Tuning a minibinder against a bacterial aldolase

The target was a bacterial 2-dehydro-3-deoxy-phosphogluconate aldolase: MSLESITKSRLVPVAVIPSLSSALPLAEALMEAGLPHIEVTLRTDCALEAMRAICKEFPEMTIGAGTILDATVLPELVEMGVTFGVSPGLNPEVIEKAQSLDFQMIPGVITPGEVERGLSMGLKLLKFFPAEAAGGVKMLKALAGPYGHTSVQFVPTGGINAANAQPYLDLKITRAIGGSWFVDQKLVADGDFEQIKTLTRAAIKLATPN

The starting design was a 67-residue minibinder: SEEELAKKILEEYKEKLYEFLKDGKMKKKQYDTYFRILRRLFKDSPYRKEAEEVIKKIEKALKKKER

A model of the two together, with the target as the first chain:
């Protein structure tokens, strides 16, 4: 399973890479801090080039693409070695195309209808997004109750940080949490990879206390 | 082409590193991450000498600032 490191750490770093020159230093920092995976959002002009560079130079790292809004990018992601995709919502055309490519998608959901649509398409891992704005832990607990007999799990993402992460992590249906506080775009743009490593180590300790 | 992409990558690193140098916010240790990456990327490249020259220029400038 290409998501084993995510399951072990219970963290998905959600990164915006502002320039191509930030890609490899960021990837190296995450791996050095003990987190050999990353979700790179498609919100910058250099995102695809950044993911390609990371896939080439750090083949042991698990790379996901975030903010997938349509299916046209999927063949290129597969070709470069990206192993999973994330979308803010559940678009059946994107999911169907990804399945045809044997490419794992983790679509965002916040309603029972969206969860059930994902389940009917064979999905077992869904992003709860945007987590805090949609009602937070209370909403996720309520949403997950009817599906406790299924194998579905969630990745809560959106507004989560060190101060509010624990209640999400305490839920058995939470596979991992998505967050950006330890890979903040300003830290990346400023080249402050020592701080990124410090924050990443703290995030790992928070999510997997010994 | 691979050579065109390699040159583009080198130019992006140069631009960013010289920006940091002008800005003055980064310390020598923080540059070491970039230096390690540059050396790794261009080890066997026709651009290796140019990459090393970028590193040397920045190291020299950082030593001047320490004085």
């Amino acid at each position: 399973m290409s998501l084993e490191s995510i399951t072990k750490s219970r963290l998905v770093p959600v990164a915006v890479i502002p320039s191509l020159s930030s890609a490899l230093p960021l990837a190296e920092a995450l791996m050095e801090a003990g987190l050999p995976h990353i979700e790179v959002t498609l919100r910058t002009d250099c995102a695809l080039e950044a993911m390609r560079a990371i896939c080439k130079e750090f083949p042991e790292m698990t790379i996901g693409a975030g903010t997938i809004l349509d299916a046209t990018v999927l063949p290129e992601l597969v070709e470069m070695g990206v192993t999973f995709g994330v979308s803010p919502g559940l678009n059946p055309e994107v999911i169907e195309k990804a399945q045809s490519l044997d490419f794992q998608m983790i679509p965002g959901v916040i309603t029972p209808g969206e969860v059930e649509r994902g389940l009917s398409m064979g999905l077992k891992l869904l992003k709860f997004f945007p987590a805090e704005a949609a009602g937070g832990v209370k909403m996720l607990k309520a949403l997950a109750g009817p599906y406790g007999h299924t194998s579905v799990q969630f990745v809560p993402t959106g507004g989560i940080n060190a101060a509010n992460a624990q209640p999400y992590l305490d839920l058995k249906i939470t596979r991992a949490i998505g967050g950006s506080w330890f890979v903040d775009q300003k830290l990346v743009a400023d080249g402050d990879f020592e701080q990124i490593k410090t924050l990443t180590r703290a995030a790992i300790k928070l999510a997997t206390p010994n | 082409s691979e050579e065109e992409l390699a040159k583009k990558i080198l130019e992006e690193y140069k631009e960013k590193l010289y920006e940091f140098l002008k800005d003055g916010k980064m310390k020598k240790k923080q540059y070491d991450t970039y230096f390690r990456i540059l050396r790794r990327l261009f080890k066997d490249s026709p651009y290796r000498k140019e990459a090393e020259e970028v590193i040397k220029k920045i190291e020299k400038a950082l030593k001047k600032k320490e004085r």

The target site combined a nonpolar patch (L20, L24, P25, F58 and F193) with acidic residues, including E28, E49, E57 and D190. The binder's first helix ran from target E49 past L20 and S21 to D190, while its second covered target L24, P25, E28 and E57. All structures and binding outcomes here were computed, not measured. Each variant was made from, and compared with, the best design so far, called the working design.

1. Once F20I was made, the binder was predicted to grip the target about as tightly as the working design did. Binder F20 had rested against target D190, whereas isoleucine found no lasting partner. New hydrogen bonds from binder E12 and Y13 to the target backbone at L20 and S21 may have compensated. The mutation was not kept.

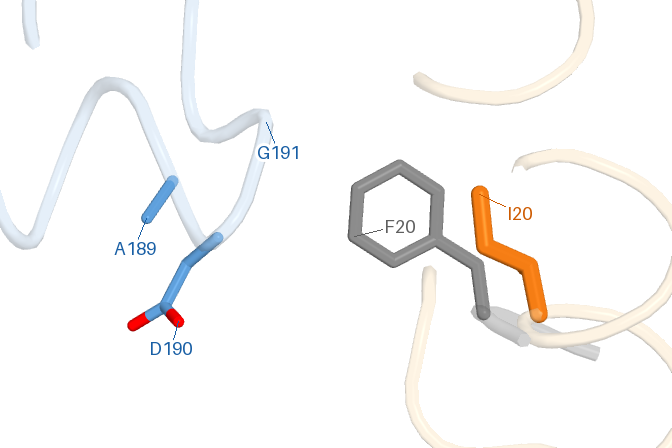
F20I near target A189, D190 and G191, with the old side chain gray, the new one orange and target residues blue. Each close-up shows one of several predicted models, with close polar atoms joined by dashes; only those that persist from model to model count as bonds in the text.

2. As I read the prediction, L41K was a non-event for binding. On the second helix, leucine had touched target L24 and E57. Lysine still reached L24, presumably with its hydrocarbon stem, but formed no salt bridge to E57. Leucine stayed.

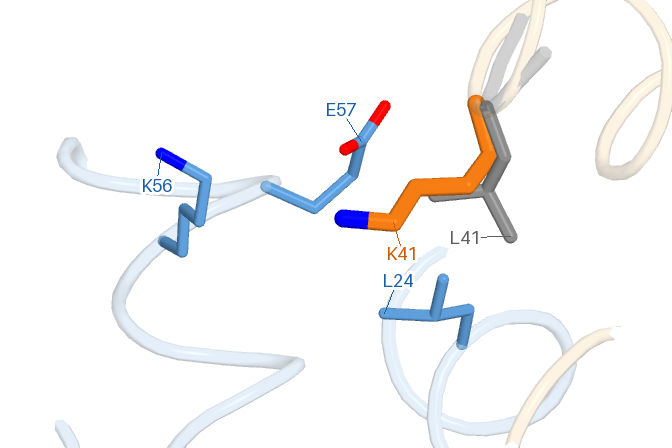
L41K beside target L24, K56 and E57.

3. Relative to the working design, F20K with T33K seemed to disfavor complex formation in the model. Binder K20 only grazed target A189 and D190. Binder K33 gained salt bridges to target E28 and E32 but sat near the positive target K197. That repulsion or the loss of the phenylalanine may have outweighed the new bridges, and both mutations were dropped.

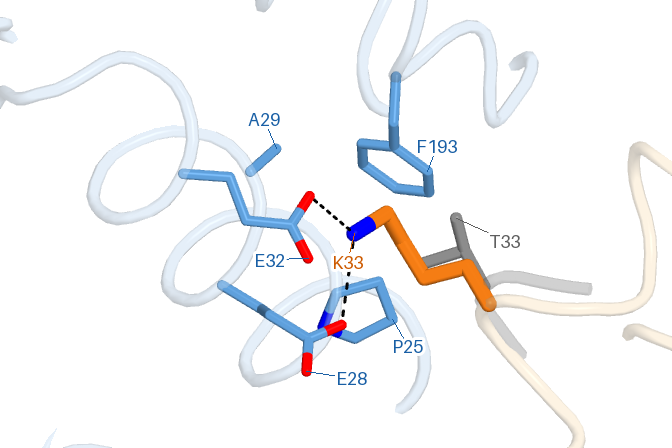
T33K among target P25, E28, E32 and F193.

4. With F20Y and R40E in place, the binder was expected to hold the target far more loosely, and the pair was rejected. No reliable bound arrangement emerged. Binder R40 had formed a salt bridge with target E57 and a hydrogen bond to its backbone, so glutamate plausibly turned attraction into repulsion, although the tyrosine could also have contributed.

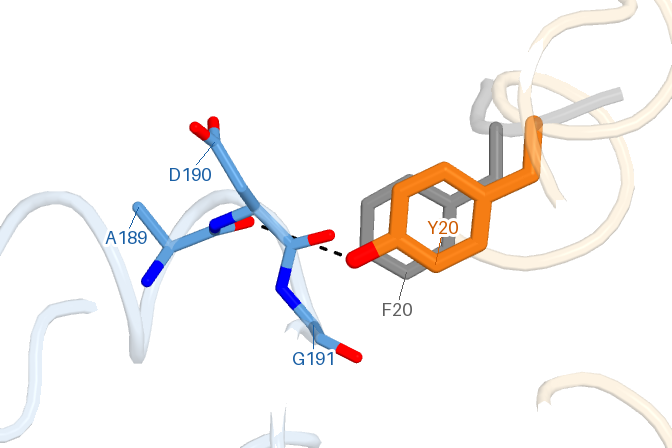
F20Y beside target A189, D190 and G191.

5. I read Y13K as a large loss for predicted binding. Binder Y13 had lain against target S21, and with lysine the complex could not be placed with confidence. A charge may be poorly tolerated so near the nonpolar patch. The working design stood.

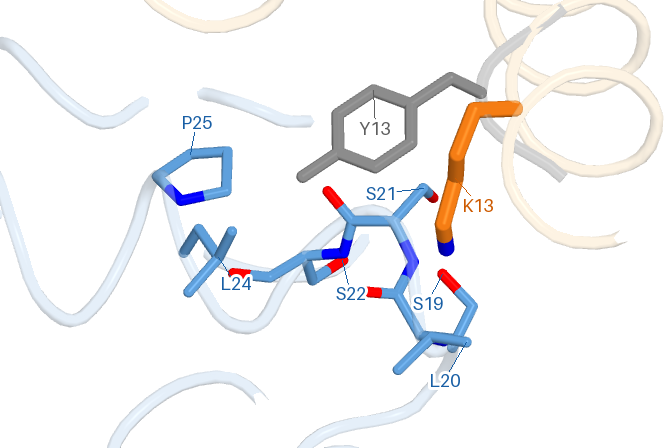
Y13K, overlaid on the earlier design's pose, near target L20, S21, L24 and P25.

6. Compared with the working design, E12S was predicted to favor complex formation strongly. Glutamate had simply leaned on target L20, while serine fitted against both L20 and S21 and hydrogen-bonded to their backbone. A small hydroxyl side chain probably let the first helix settle closer. Although binder R40 lost its bonds to target E57, this variant became the working design.

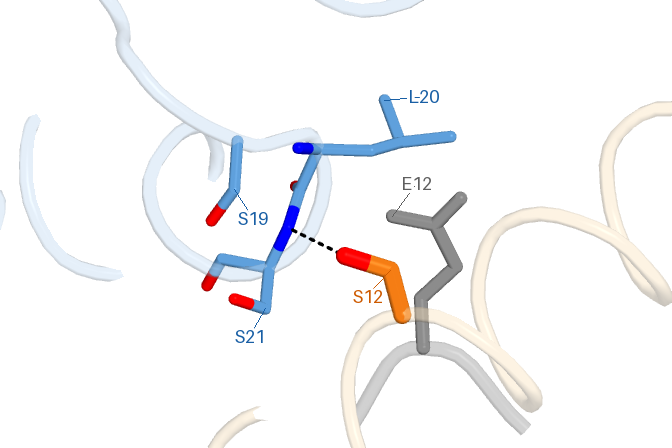
E12S beside target S19, L20 and S21.

7. Once R36L and R40Y were made, the modelled grip was far looser. In the working design, both arginines formed salt bridges with target E28. The leucine made no steady contact and the tyrosine only brushed target E57, suggesting that this acidic edge needed positive partners. Both arginines were retained.

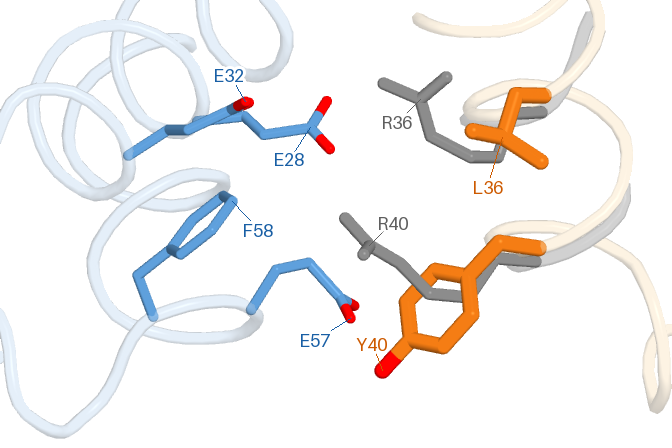
R36L and R40Y near target E28, E32, E57 and F58.

8. To my eye, K60E was a non-event for predicted binding. This position on the binder's third helix engaged the target neither before nor after, which probably explains why a charge reversal mattered so little. It was not carried forward.

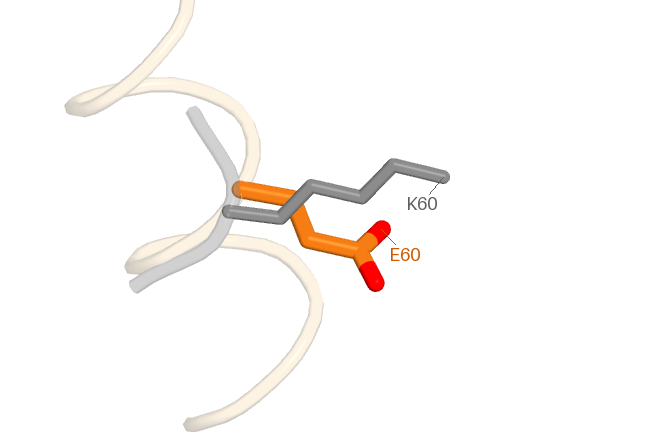
K60E, with no target residue close enough to be drawn.

9. Against the working design, L5P appeared to disfavor the computed complex and was discarded. Binder L5 had nestled against target E49 and R52. Proline lost both contacts, and the salt bridge from binder E2 to target K56 also disappeared. Lacking a backbone amide hydrogen, proline may have disturbed the start of the first helix.

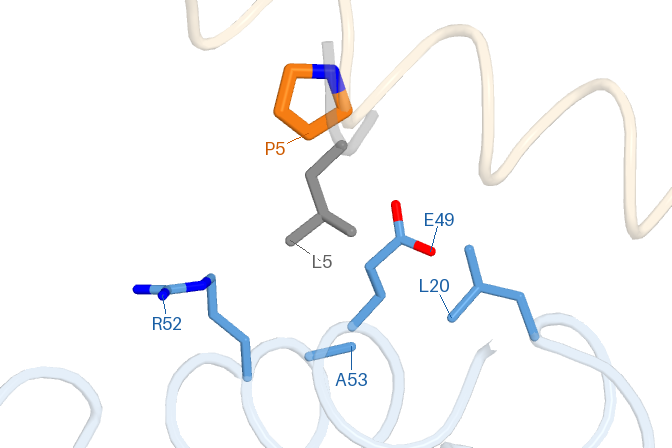
L5P near target L20, E49, R52 and A53.

10. With L5I and I9L made together, the binder was predicted to grip more loosely. Binder L9 still met target L20, but I5 lost touch with target E49 and R52, and binder S12 lost its hydrogen bond to target L20. Leucine and isoleucine are isomers, so side-chain shape seemed to matter at one or both positions. Neither mutation was kept.

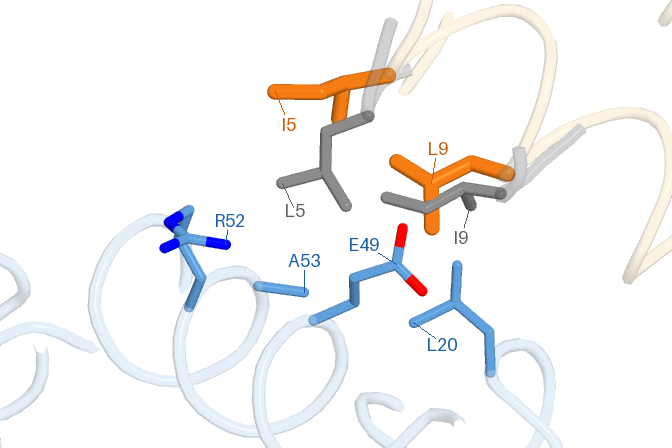
L5I and I9L near target L20, E49, R52 and A53.

11. The way I saw it, Y13L was a gain for predicted binding. Leucine preserved the contact with target S21, while binder L5, Y34 and R36 gained packing against target A53, G191 and E28, respectively. The smaller nonpolar side chain may have let both helices seat better, even though binder S12 and Q30 lost hydrogen bonds to target L20 and G191. Y13L joined E12S in the working design.

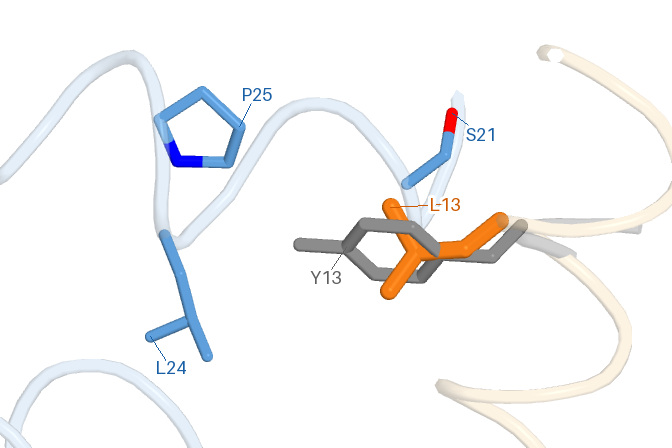
Y13L beside target S21, L24 and P25.

12. Relative to this working design, Q30M seemed to leave modelled complex formation unaffected. Glutamine had only skimmed the target loop at G191 and D192, and methionine was equally marginal at target D190 and G191. A more nonpolar side chain apparently found little to bury there, and glutamine stayed.

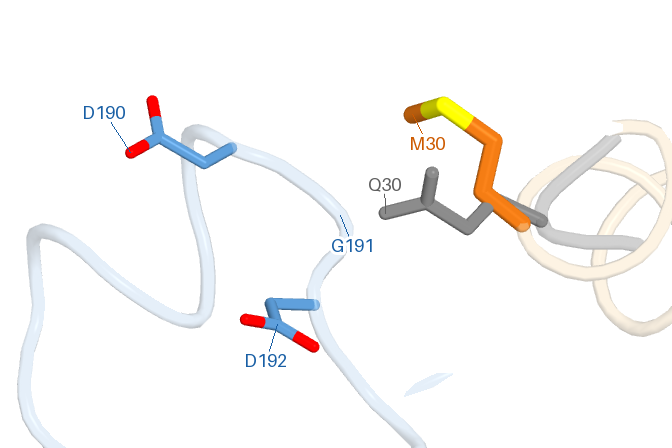
Q30M near target D190, G191 and D192.

13. After I9R, the binder was expected to hold the target far more weakly. Isoleucine had sat against target L20, and the arginine variant had no dependable bound pose. Forcing a long, charged side chain into a nonpolar contact was the likely problem, and the mutation was dropped.

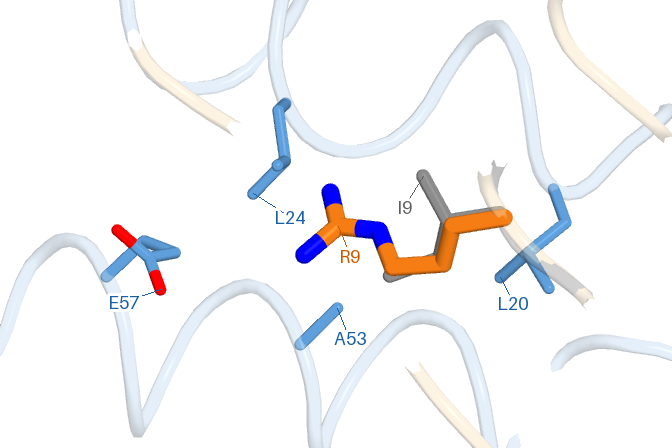
I9R, overlaid on the earlier design's pose, near target L20, L24, A53 and E57.

14. I took L5K with Q30E to be a heavy loss for computed binding. Binder L5 had been tucked against target E49, R52 and A53, while Q30 lay at the fringe near target D192. Lysine may have spoiled that packing, or glutamate may have been repelled, but the pose was too uncertain to tell. Both were set aside.

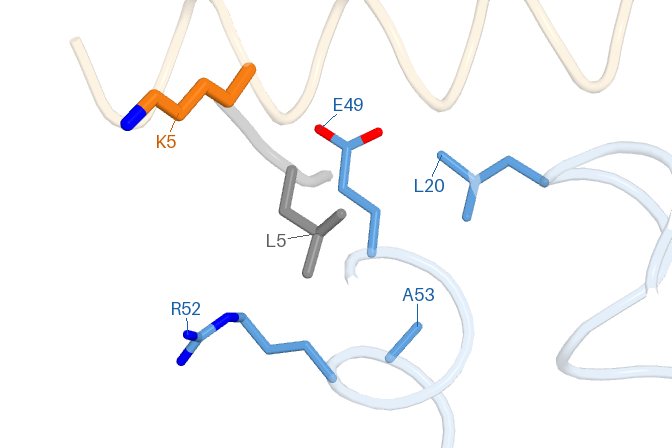
L5K, overlaid on the earlier design's pose, near target L20, E49, R52 and A53.

15. Next to the working design, L13Q with F20Y was predicted to disfavor complex formation sharply and was not adopted. The old residues had touched target S21 and D190, respectively, and the variant could not be reliably positioned. Both mutations added polarity, which may have been costly to bury. F20Y was never tried alone, so its share remained unknown.

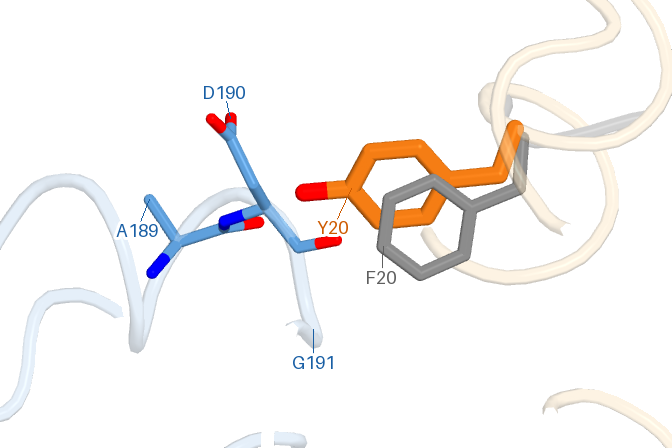
F20Y, overlaid on the earlier design's pose, near target A189, D190 and G191.

16. Once K8R and I9F were made, the predicted grip was far looser. Arginine preserved the salt bridge to target E49, and phenylalanine reached beyond target L20 to L24 and A53. However, binder L5 lost packing against target A53, as did binder R36 and I37 against target E28. The larger ring may have wedged the surfaces apart, though its effect was not isolated. The pair was rejected.

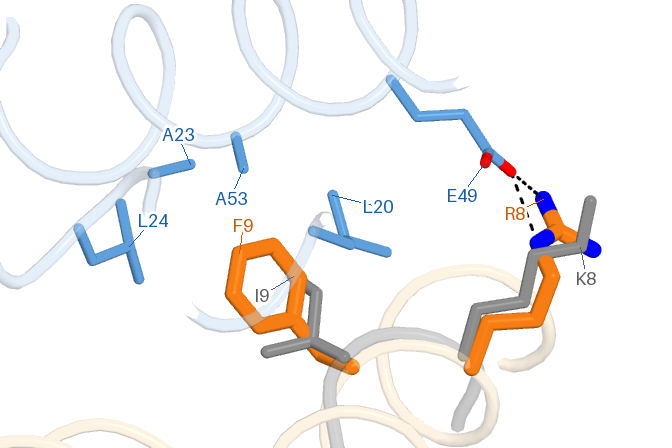
K8R and I9F near target L20, L24, E49 and A53.

17. By my reading, A6Y with T33A was a gain for predicted binding. Binder A6 had lacked a steady partner, whereas tyrosine lay against target E57 and hydrogen-bonded to it. Binder position 33 only grazed target P25, E28 and F193, as either threonine or alanine. The tyrosine offered the more visible explanation, but the credit belonged to the pair, and both were kept.

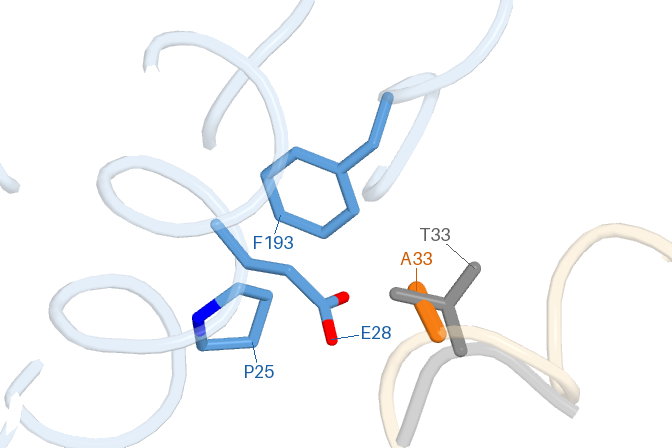
T33A near target P25, E28 and F193.

The best design overall carried A6Y, E12S, Y13L and T33A, and was predicted to bind far better than the start, with a confidently modelled interface: SEEELYKKILESLKEKLYEFLKDGKMKKKQYDAYFRILRRLFKDSPYRKEAEEVIKKIEKALKKKER

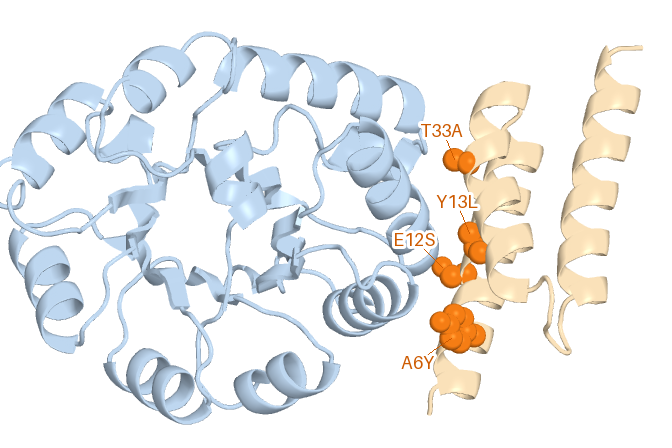
The whole final complex, with the target pale blue, the binder pale orange and the side chains that differ from the start as orange spheres.

For this target, the predictions favored a close fit of the binder's first helix around target L20 and S21: a small hydrogen-bonding serine at binder position 12, with aliphatic I9 and L13 alongside. Binder L5 covered target E49, R52, A53 and K56, and Y6, favored together with A33, reached target E57. Binder K16 hydrogen-bonded to the backbone of target A189, and binder F20 rested on target D190, though isoleucine served about as well. On the second helix, binder Y34, I37 and L41 covered the nonpolar patch, but the first two were never varied.

Around this core, the favored design paired opposite charges: binder E2 with target K56, and binder K8, R36 and R40 with target E49, E28 and E57, respectively. The predictions argued against positive charge at binder positions 9 and 13 and proline at 5. Less directly, through paired mutations, they also argued against extra bulk at 9 and against replacing the arginines that faced the acidic edge.